Scientist: The target is an ASCH domain-containing protein from Bacillota. The site takes in its N-terminal stretch, a patch near its C-terminus and a recess bordered by helices.

The target's sequence: MKAIENTNKTYFECFAFGDNPEMADELLALVLSGKKTATVSVVLENEQVPSVGDLSLVLDGHGNPACVIKTVYLEIVKFCDLTWDMVKLEGEDETFEQWRTGNIRYWTRDAIKRGYTFTEQTPITFERFEVVEVFNK

The starting minibinder, 75 residues long: NFVKMLRYLLFIRVKNSKTKELVDRYFETIEVEDDEDAEYDLDLKTEKIVKEVYGKIGGDEYLEVFVFYIGPNKR

How do they fit together?

Colleague: The binder's third strand pairs with the target's N-terminal strand, its first two strands cover the patch, and its tail reaches the recess. Every structure and binding effect here is computed, not measured.

Scientist: Take the start as the baseline. What happens with binder substitutions F27→M and R75→E?

Colleague: F27 rests on target N64 and P65. R75, ending the tail, lies against target M23, V40, N103 and Y106 and forms a salt bridge with E92. Predicted affinity is far lower, and no reliable binding arrangement emerges. Glutamate may be repelled by target E92, though either substitution could contribute.

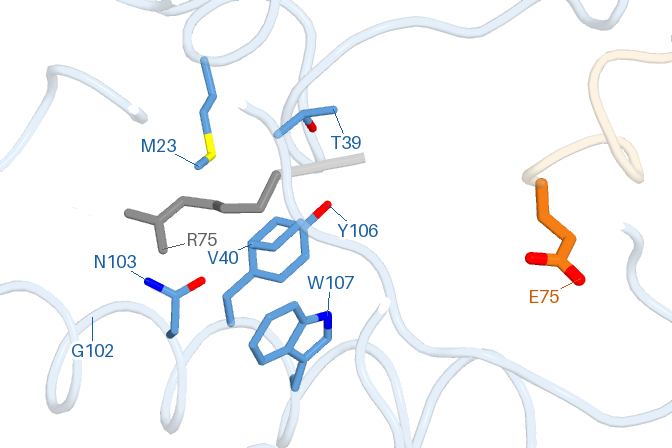
R75→E overlaid on the baseline pose near target M23, N103 and Y106, with the old side chain gray, the new one orange and target residues blue. Here and below, any dashes link polar atoms that lie close in one sampled model; a bond that most other predictions lack is treated as absent in the text.

Scientist: What about N73→V?

Colleague: In the tail, N73 touches target A16 and G18 and hydrogen-bonds to the G18 backbone. This candidate has lower predicted affinity and an uncertain placement. Valine's side chain cannot make that hydrogen bond, which probably matters.

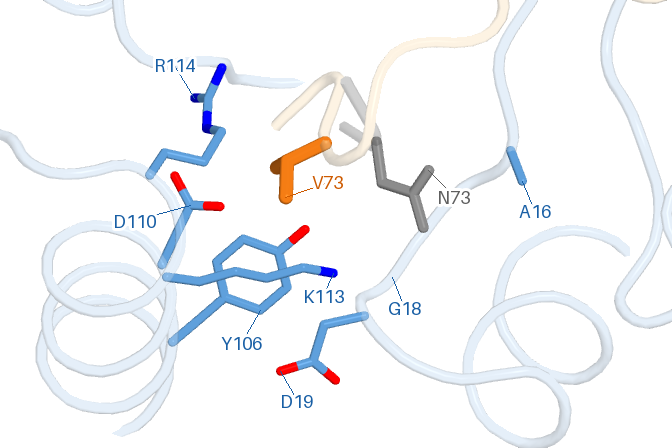
N73→V overlaid on the baseline pose, beside target A16 and G18.

Scientist: And Y54→F with E61→P?

Colleague: Y54, in the helix, lies against target K2 and I4, with a backbone hydrogen bond to K2. E61, in the third strand, only grazes target M1 to A3. Predicted affinity comes out much lower, leaving no trustworthy contacts to inspect. Proline lacks a backbone NH and could distort the strand, but this pair cannot establish that.

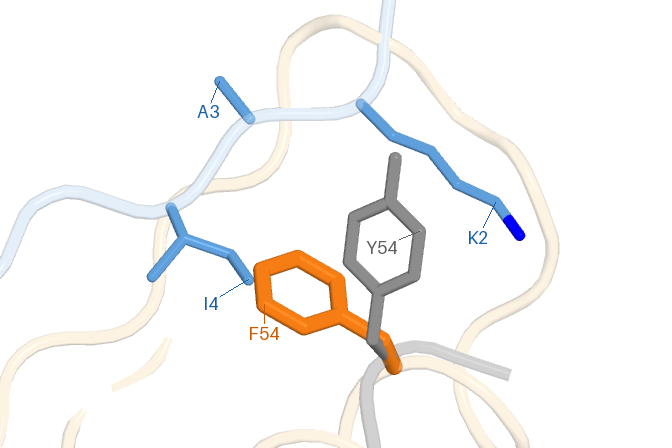
Y54→F overlaid on the baseline pose, with target K2, A3 and I4.

Scientist: How do L63→F and N73→M fare?

Colleague: L63 pairs its backbone with target A3 and E5 and leans on I4, while N73 bonds to target G18. Together they lower predicted affinity, and the binder's position is unclear. Phenylalanine might crowd the strand pairing, or the tail might miss asparagine's hydrogen bond.

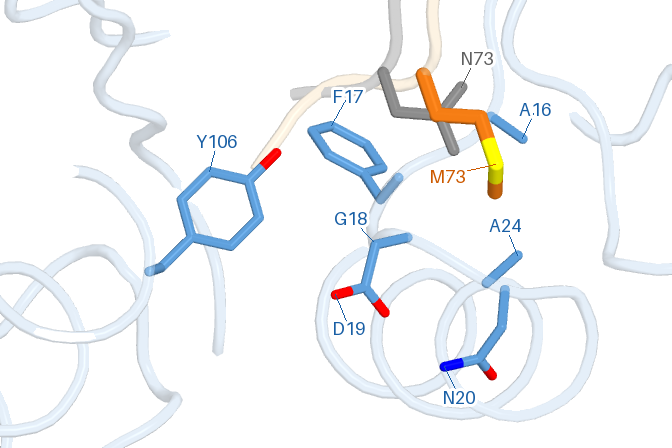
N73→M with target A16, F17 and G18.

Scientist: What do V65→Q and R75→H do?

Colleague: V65 pairs with the backbone of target E5, and R75 occupies the recess. Predicted affinity is about the same, so the baseline stays. Q65 keeps the pairing and touches target I4. H75 lacks the salt bridge but meets target Y106 and hydrogen-bonds to N103. Histidine may be a workable polar replacement, or Q65 may offset a loss.

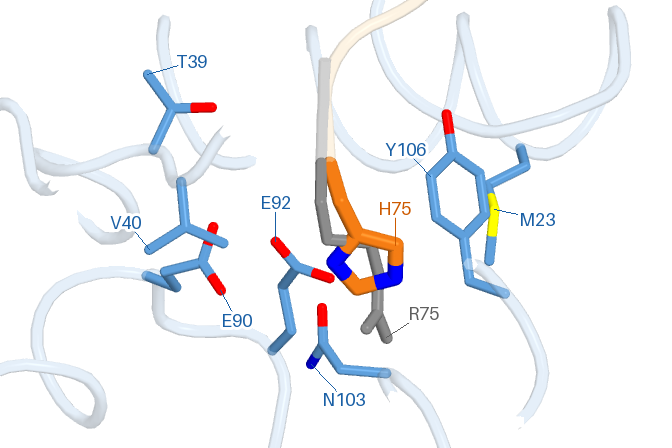
R75→H among target E92, N103 and Y106.

Scientist: Suppose we take F27→Y and F66→L.

Colleague: F27 covers target N64 and P65, and F66, in the third strand, covers target T7, T10 and Y11. There is little change in predicted affinity. Y27 keeps the same partners, while L66 retains only T7, suggesting that a ring at binder position 66 is dispensable.

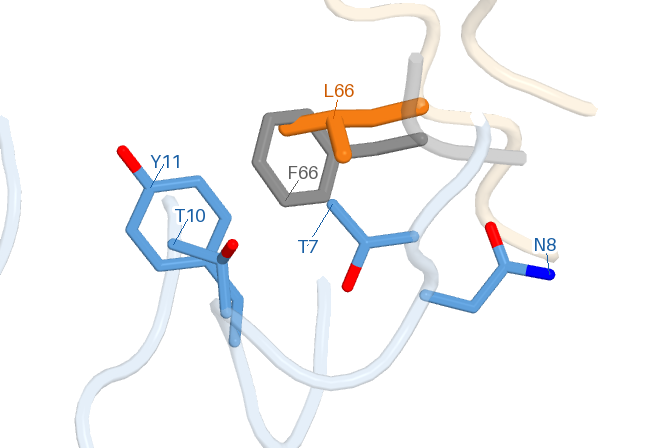
F66→L beside target T7, T10 and Y11.

Scientist: What about V50→W in the helix?

Colleague: V50 just brushes target I4. Predicted affinity holds roughly level. Tryptophan settles against I4, but binder L63 loses its contact there, so one contact may simply replace another.

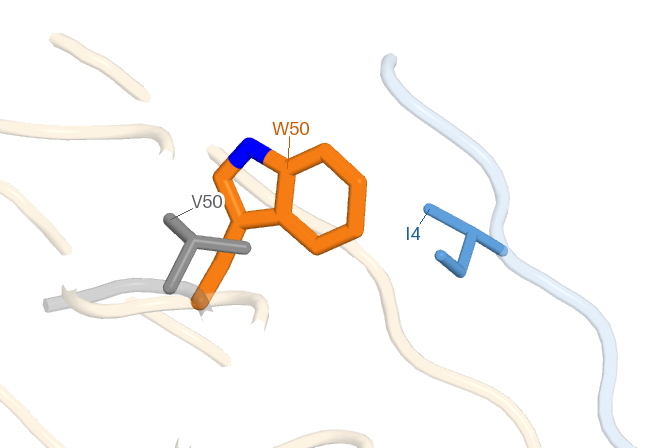
V50→W next to target I4.

Scientist: And F66→E with R75→I?

Colleague: F66 lies on target T7, T10 and Y11, and R75 reaches target E92 and Y106. The pair gives lower predicted affinity, without a dependable model of the complex. Isoleucine offers none of the polar bonding of arginine or histidine, and glutamate puts a charge where a ring was. Either could be responsible.

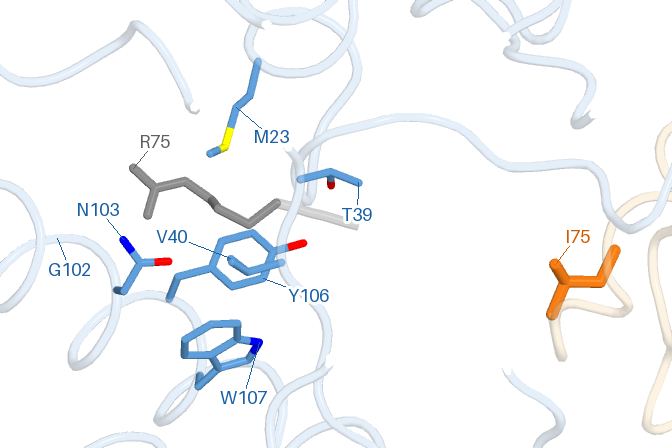
R75→I overlaid on the baseline pose, near target M23, N103 and Y106.

Scientist: How about G58→Y with R75→F?

Colleague: G58 sits in a loop, scarcely touching target K2, while R75 makes both polar and packing contacts in the recess. Predicted affinity is lower, and the placement is unreliable. Phenylalanine may lack the polarity the recess favors, or the loop may need glycine's flexibility.

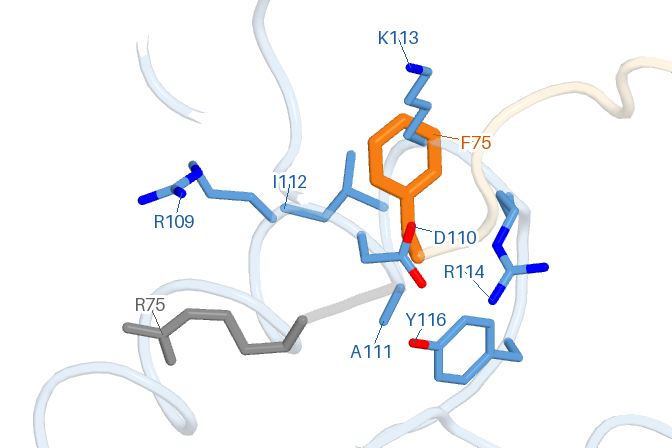
R75→F overlaid on the baseline pose, with target D110, K113 and R114.

Scientist: What comes of L9→F and G59→D?

Colleague: L9, in the first strand, touches target C14. G59, in a loop, bonds backbone to backbone with target M1 and K2. Predicted affinity is higher, and this candidate becomes the baseline. F9 keeps C14 and also reaches target L57, L59 and P65, while D59 preserves the backbone bonds. Binder R13 gains a salt bridge to target E133. The larger ring plausibly fills a hydrophobic patch better, although its effect is not isolated.

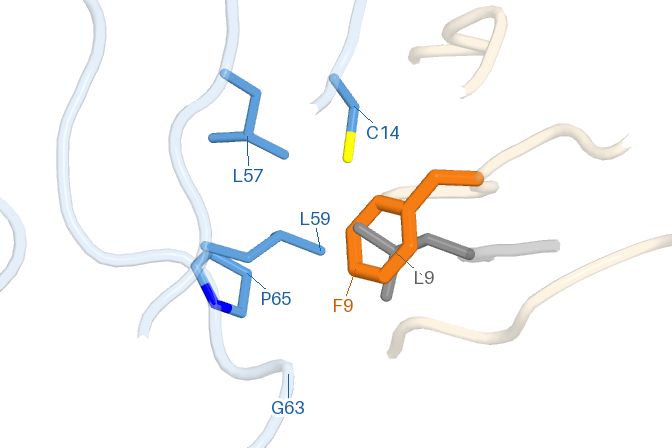
L9→F with target C14, L57, L59 and P65.

Scientist: From that baseline, what about F68→V and Y69→Q?

Colleague: At the end of the third strand, F68 contacts target Y11, E13, C14 and L57, and Y69 pairs with the C14 backbone. The result is higher predicted affinity, so both substitutions carry forward. V68 gives up L57, and Q69 keeps the backbone bond. Binder V65 gains hydrogen bonds to target T7. Smaller side chains may let the strand seat better, but neither can be credited alone.

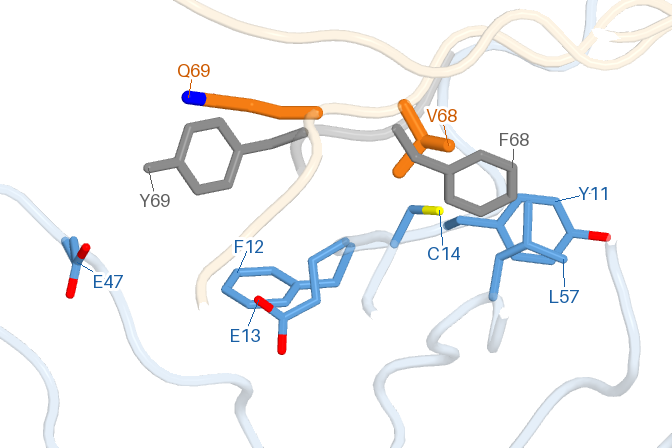
F68→V and Y69→Q near target Y11, E13, C14 and L57.

Scientist: What happens with S17→Y and V65→R?

Colleague: Loop residue S17 grazes target M1, and V65 now pairs with target E5 and T7. Predicted affinity ends up lower. Y17 finds no lasting partner. R65 forms a salt bridge with E5 but loses the backbone pairing, and binder Y54 leaves target K2 and I4. The new charge pair apparently cannot make up for those losses.

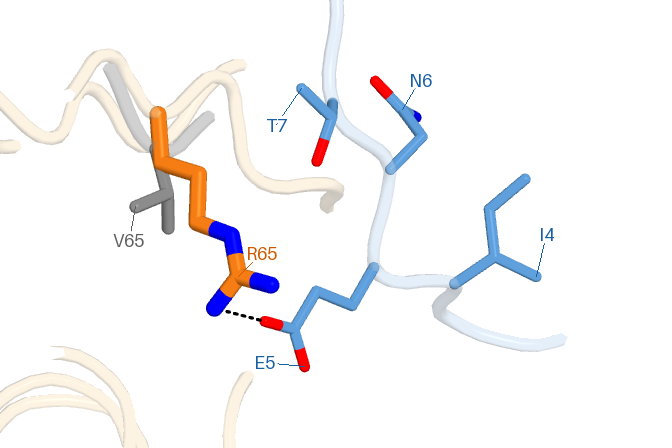
V65→R alongside target I4, E5 and T7.

Scientist: And F11→E alone?

Colleague: F11, in the first strand, sits against target P65 and F135. Glutamate lowers predicted affinity. It hydrogen-bonds to target Y11 but gives up the ring's packing, and neighboring contacts rearrange. This largely nonpolar surface probably suits a ring better than a charge, which is costly to remove from water.

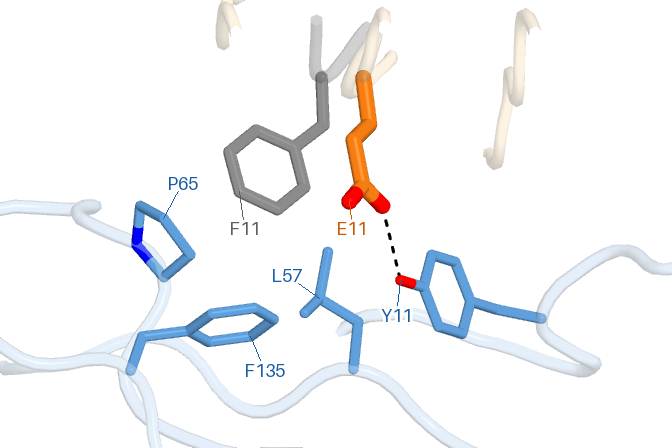
F11→E among target Y11, L57, P65 and F135.

Scientist: What does Y54→F do by itself?

Colleague: Y54 lies along target K2, A3 and I4, with its backbone bonded to K2. Predicted affinity is essentially unchanged. F54 keeps all of this, so the hydroxyl seems unnecessary. That points to E61→P as the trouble in the earlier pair, although the baseline differs.

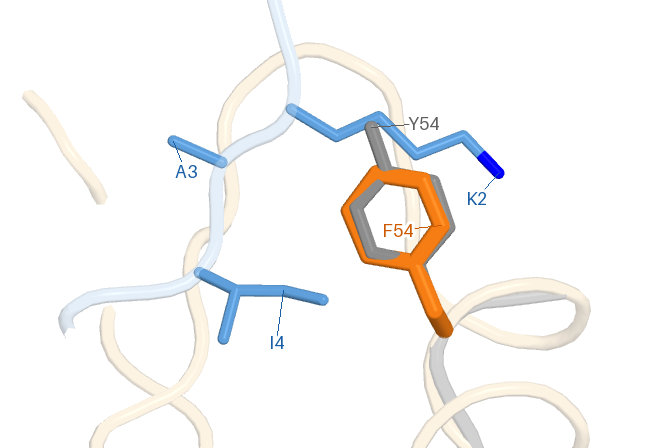
Y54→F against target K2, A3 and I4.

Scientist: And D59→I?

Colleague: D59 holds target M1 and K2 through backbone hydrogen bonds. The candidate roughly matches the baseline in predicted affinity. Isoleucine makes the same bonds, as glycine does, so the side chain appears to matter little. That indirectly favors F9 as the source of the earlier gain.

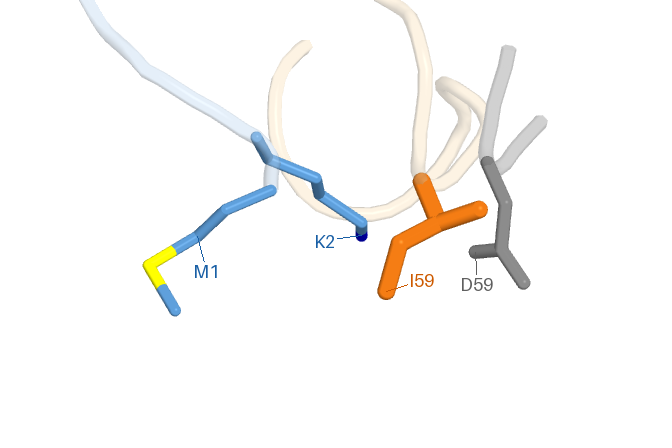
D59→I beside target M1 and K2.

Scientist: What if F11→E comes with F66→Y?

Colleague: F11 contacts target P65 and F135, and F66 contacts target T7, T10 and Y11. Predicted affinity is lower than the baseline's. E11 again trades its partners for target Y11, while Y66 keeps only T7 and T10. Since F11→E is unfavorable alone, it is the likelier cause.

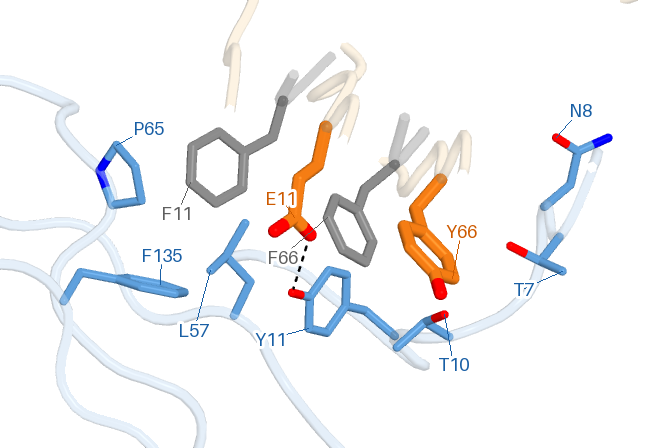
F66→Y and F11→E with target T7, T10, Y11, P65 and F135.

Scientist: How do L63→N and K74→L turn out?

Colleague: L63 pairs with the target strand and touches its I4. K74, in the tail, forms salt bridges with target E13 and E127, rests on F15, T39 and S41, and pairs with the A16 and G18 backbones. Predicted affinity is far lower, with no credible bound arrangement. Leucine cannot balance those acidic residues, and asparagine is a poorer strand former, so both may contribute.

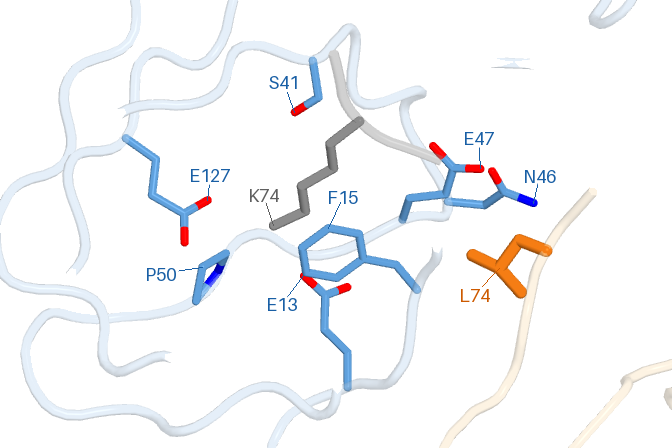
K74→L overlaid on the baseline pose, near target E13, F15 and E127.

Scientist: What about F66→E with V67→S?

Colleague: F66 covers target T7, T10 and Y11, and V67 touches target N8 and bonds to it through the backbone. This combination has lower predicted affinity. E66 hydrogen-bonds to T10 and Y11, but S67 makes no stable contact, and binder R13 loses its salt bridge to target E133. The new polar bonds may not repay the lost packing, though the two effects cannot be separated.

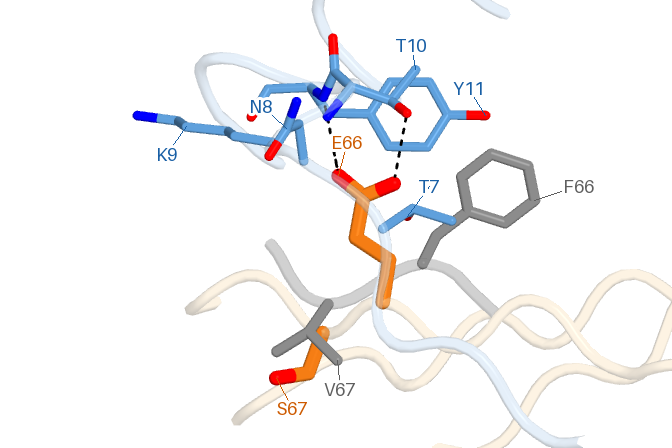
F66→E and V67→S along target T7 to Y11.

Scientist: And R25→Y?

Colleague: R25, in the second strand, only skims target P65 and F135 to K137. With tyrosine, predicted affinity is higher, making this the new baseline. Y25 lies against target P65, F135 and K137, with a backbone hydrogen bond to K137. Binder F11 and R13 also regain contact with target Y11, although some third-strand hydrogen bonds disappear. The ring probably covers this nonpolar patch better than a flexible, charged arginine.

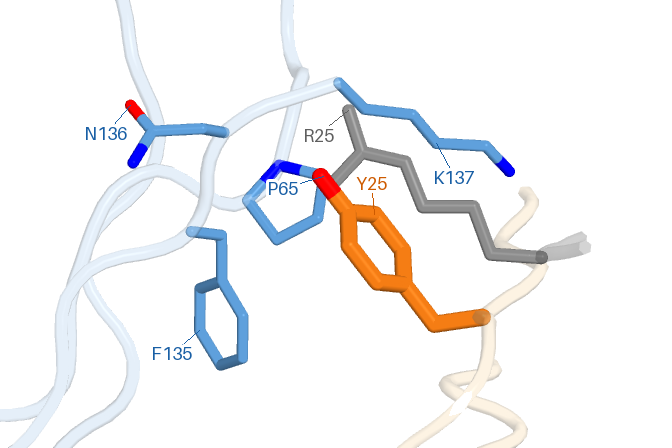
R25→Y with target P65, F135, N136 and K137.

Scientist: Which candidate is best overall?

Colleague: That one, carrying L9→F, R25→Y, G59→D, F68→V and Y69→Q. Its predicted affinity is far higher than the start's, and its interface is modelled with confidence.

Its sequence: NFVKMLRYFLFIRVKNSKTKELVDYYFETIEVEDDEDAEYDLDLKTEKIVKEVYGKIGDDEYLEVFVVQIGPNKR

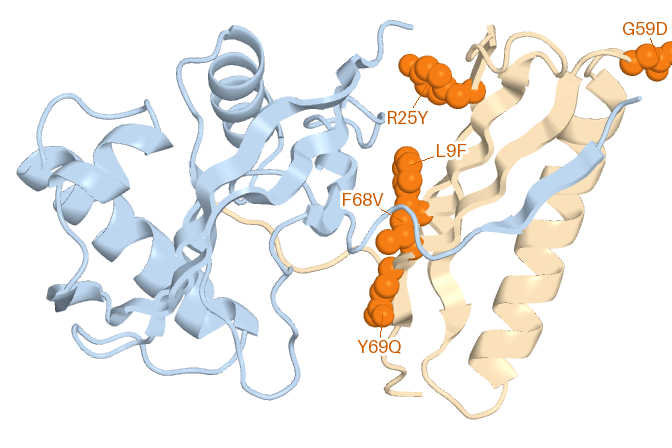
The whole final complex, with the target pale blue, the binder pale orange and side chains that differ from the start as orange spheres.

Scientist: So what does this target want from a binder?

Colleague: The predictions favor aromatic side chains at binder positions 9, 11 and 25, spread over target C14, L57, L59, P65 and F135. They also favor a third strand that keeps its backbone pairing with target A3, E5 and T7, with nonpolar residues at binder positions 63, 66 and 67 and the smaller valine and glutamine together at 68 and 69.

In the tail, they favor N73 bonding to target G18, K74 between target E13 and E127, and a side chain at 75 that can both pack and hydrogen-bond, such as arginine or perhaps histidine. Binder positions 27, 50, 54 and 59 allow some variation without a predicted gain.

The clearest things to avoid are glutamate at binder position 11 and valine at 73. Paired substitutions also argue, less firmly, against proline at 61, arginine at 65, glutamate at 66, losing the charge at 74, and acidic or purely hydrophobic residues at 75.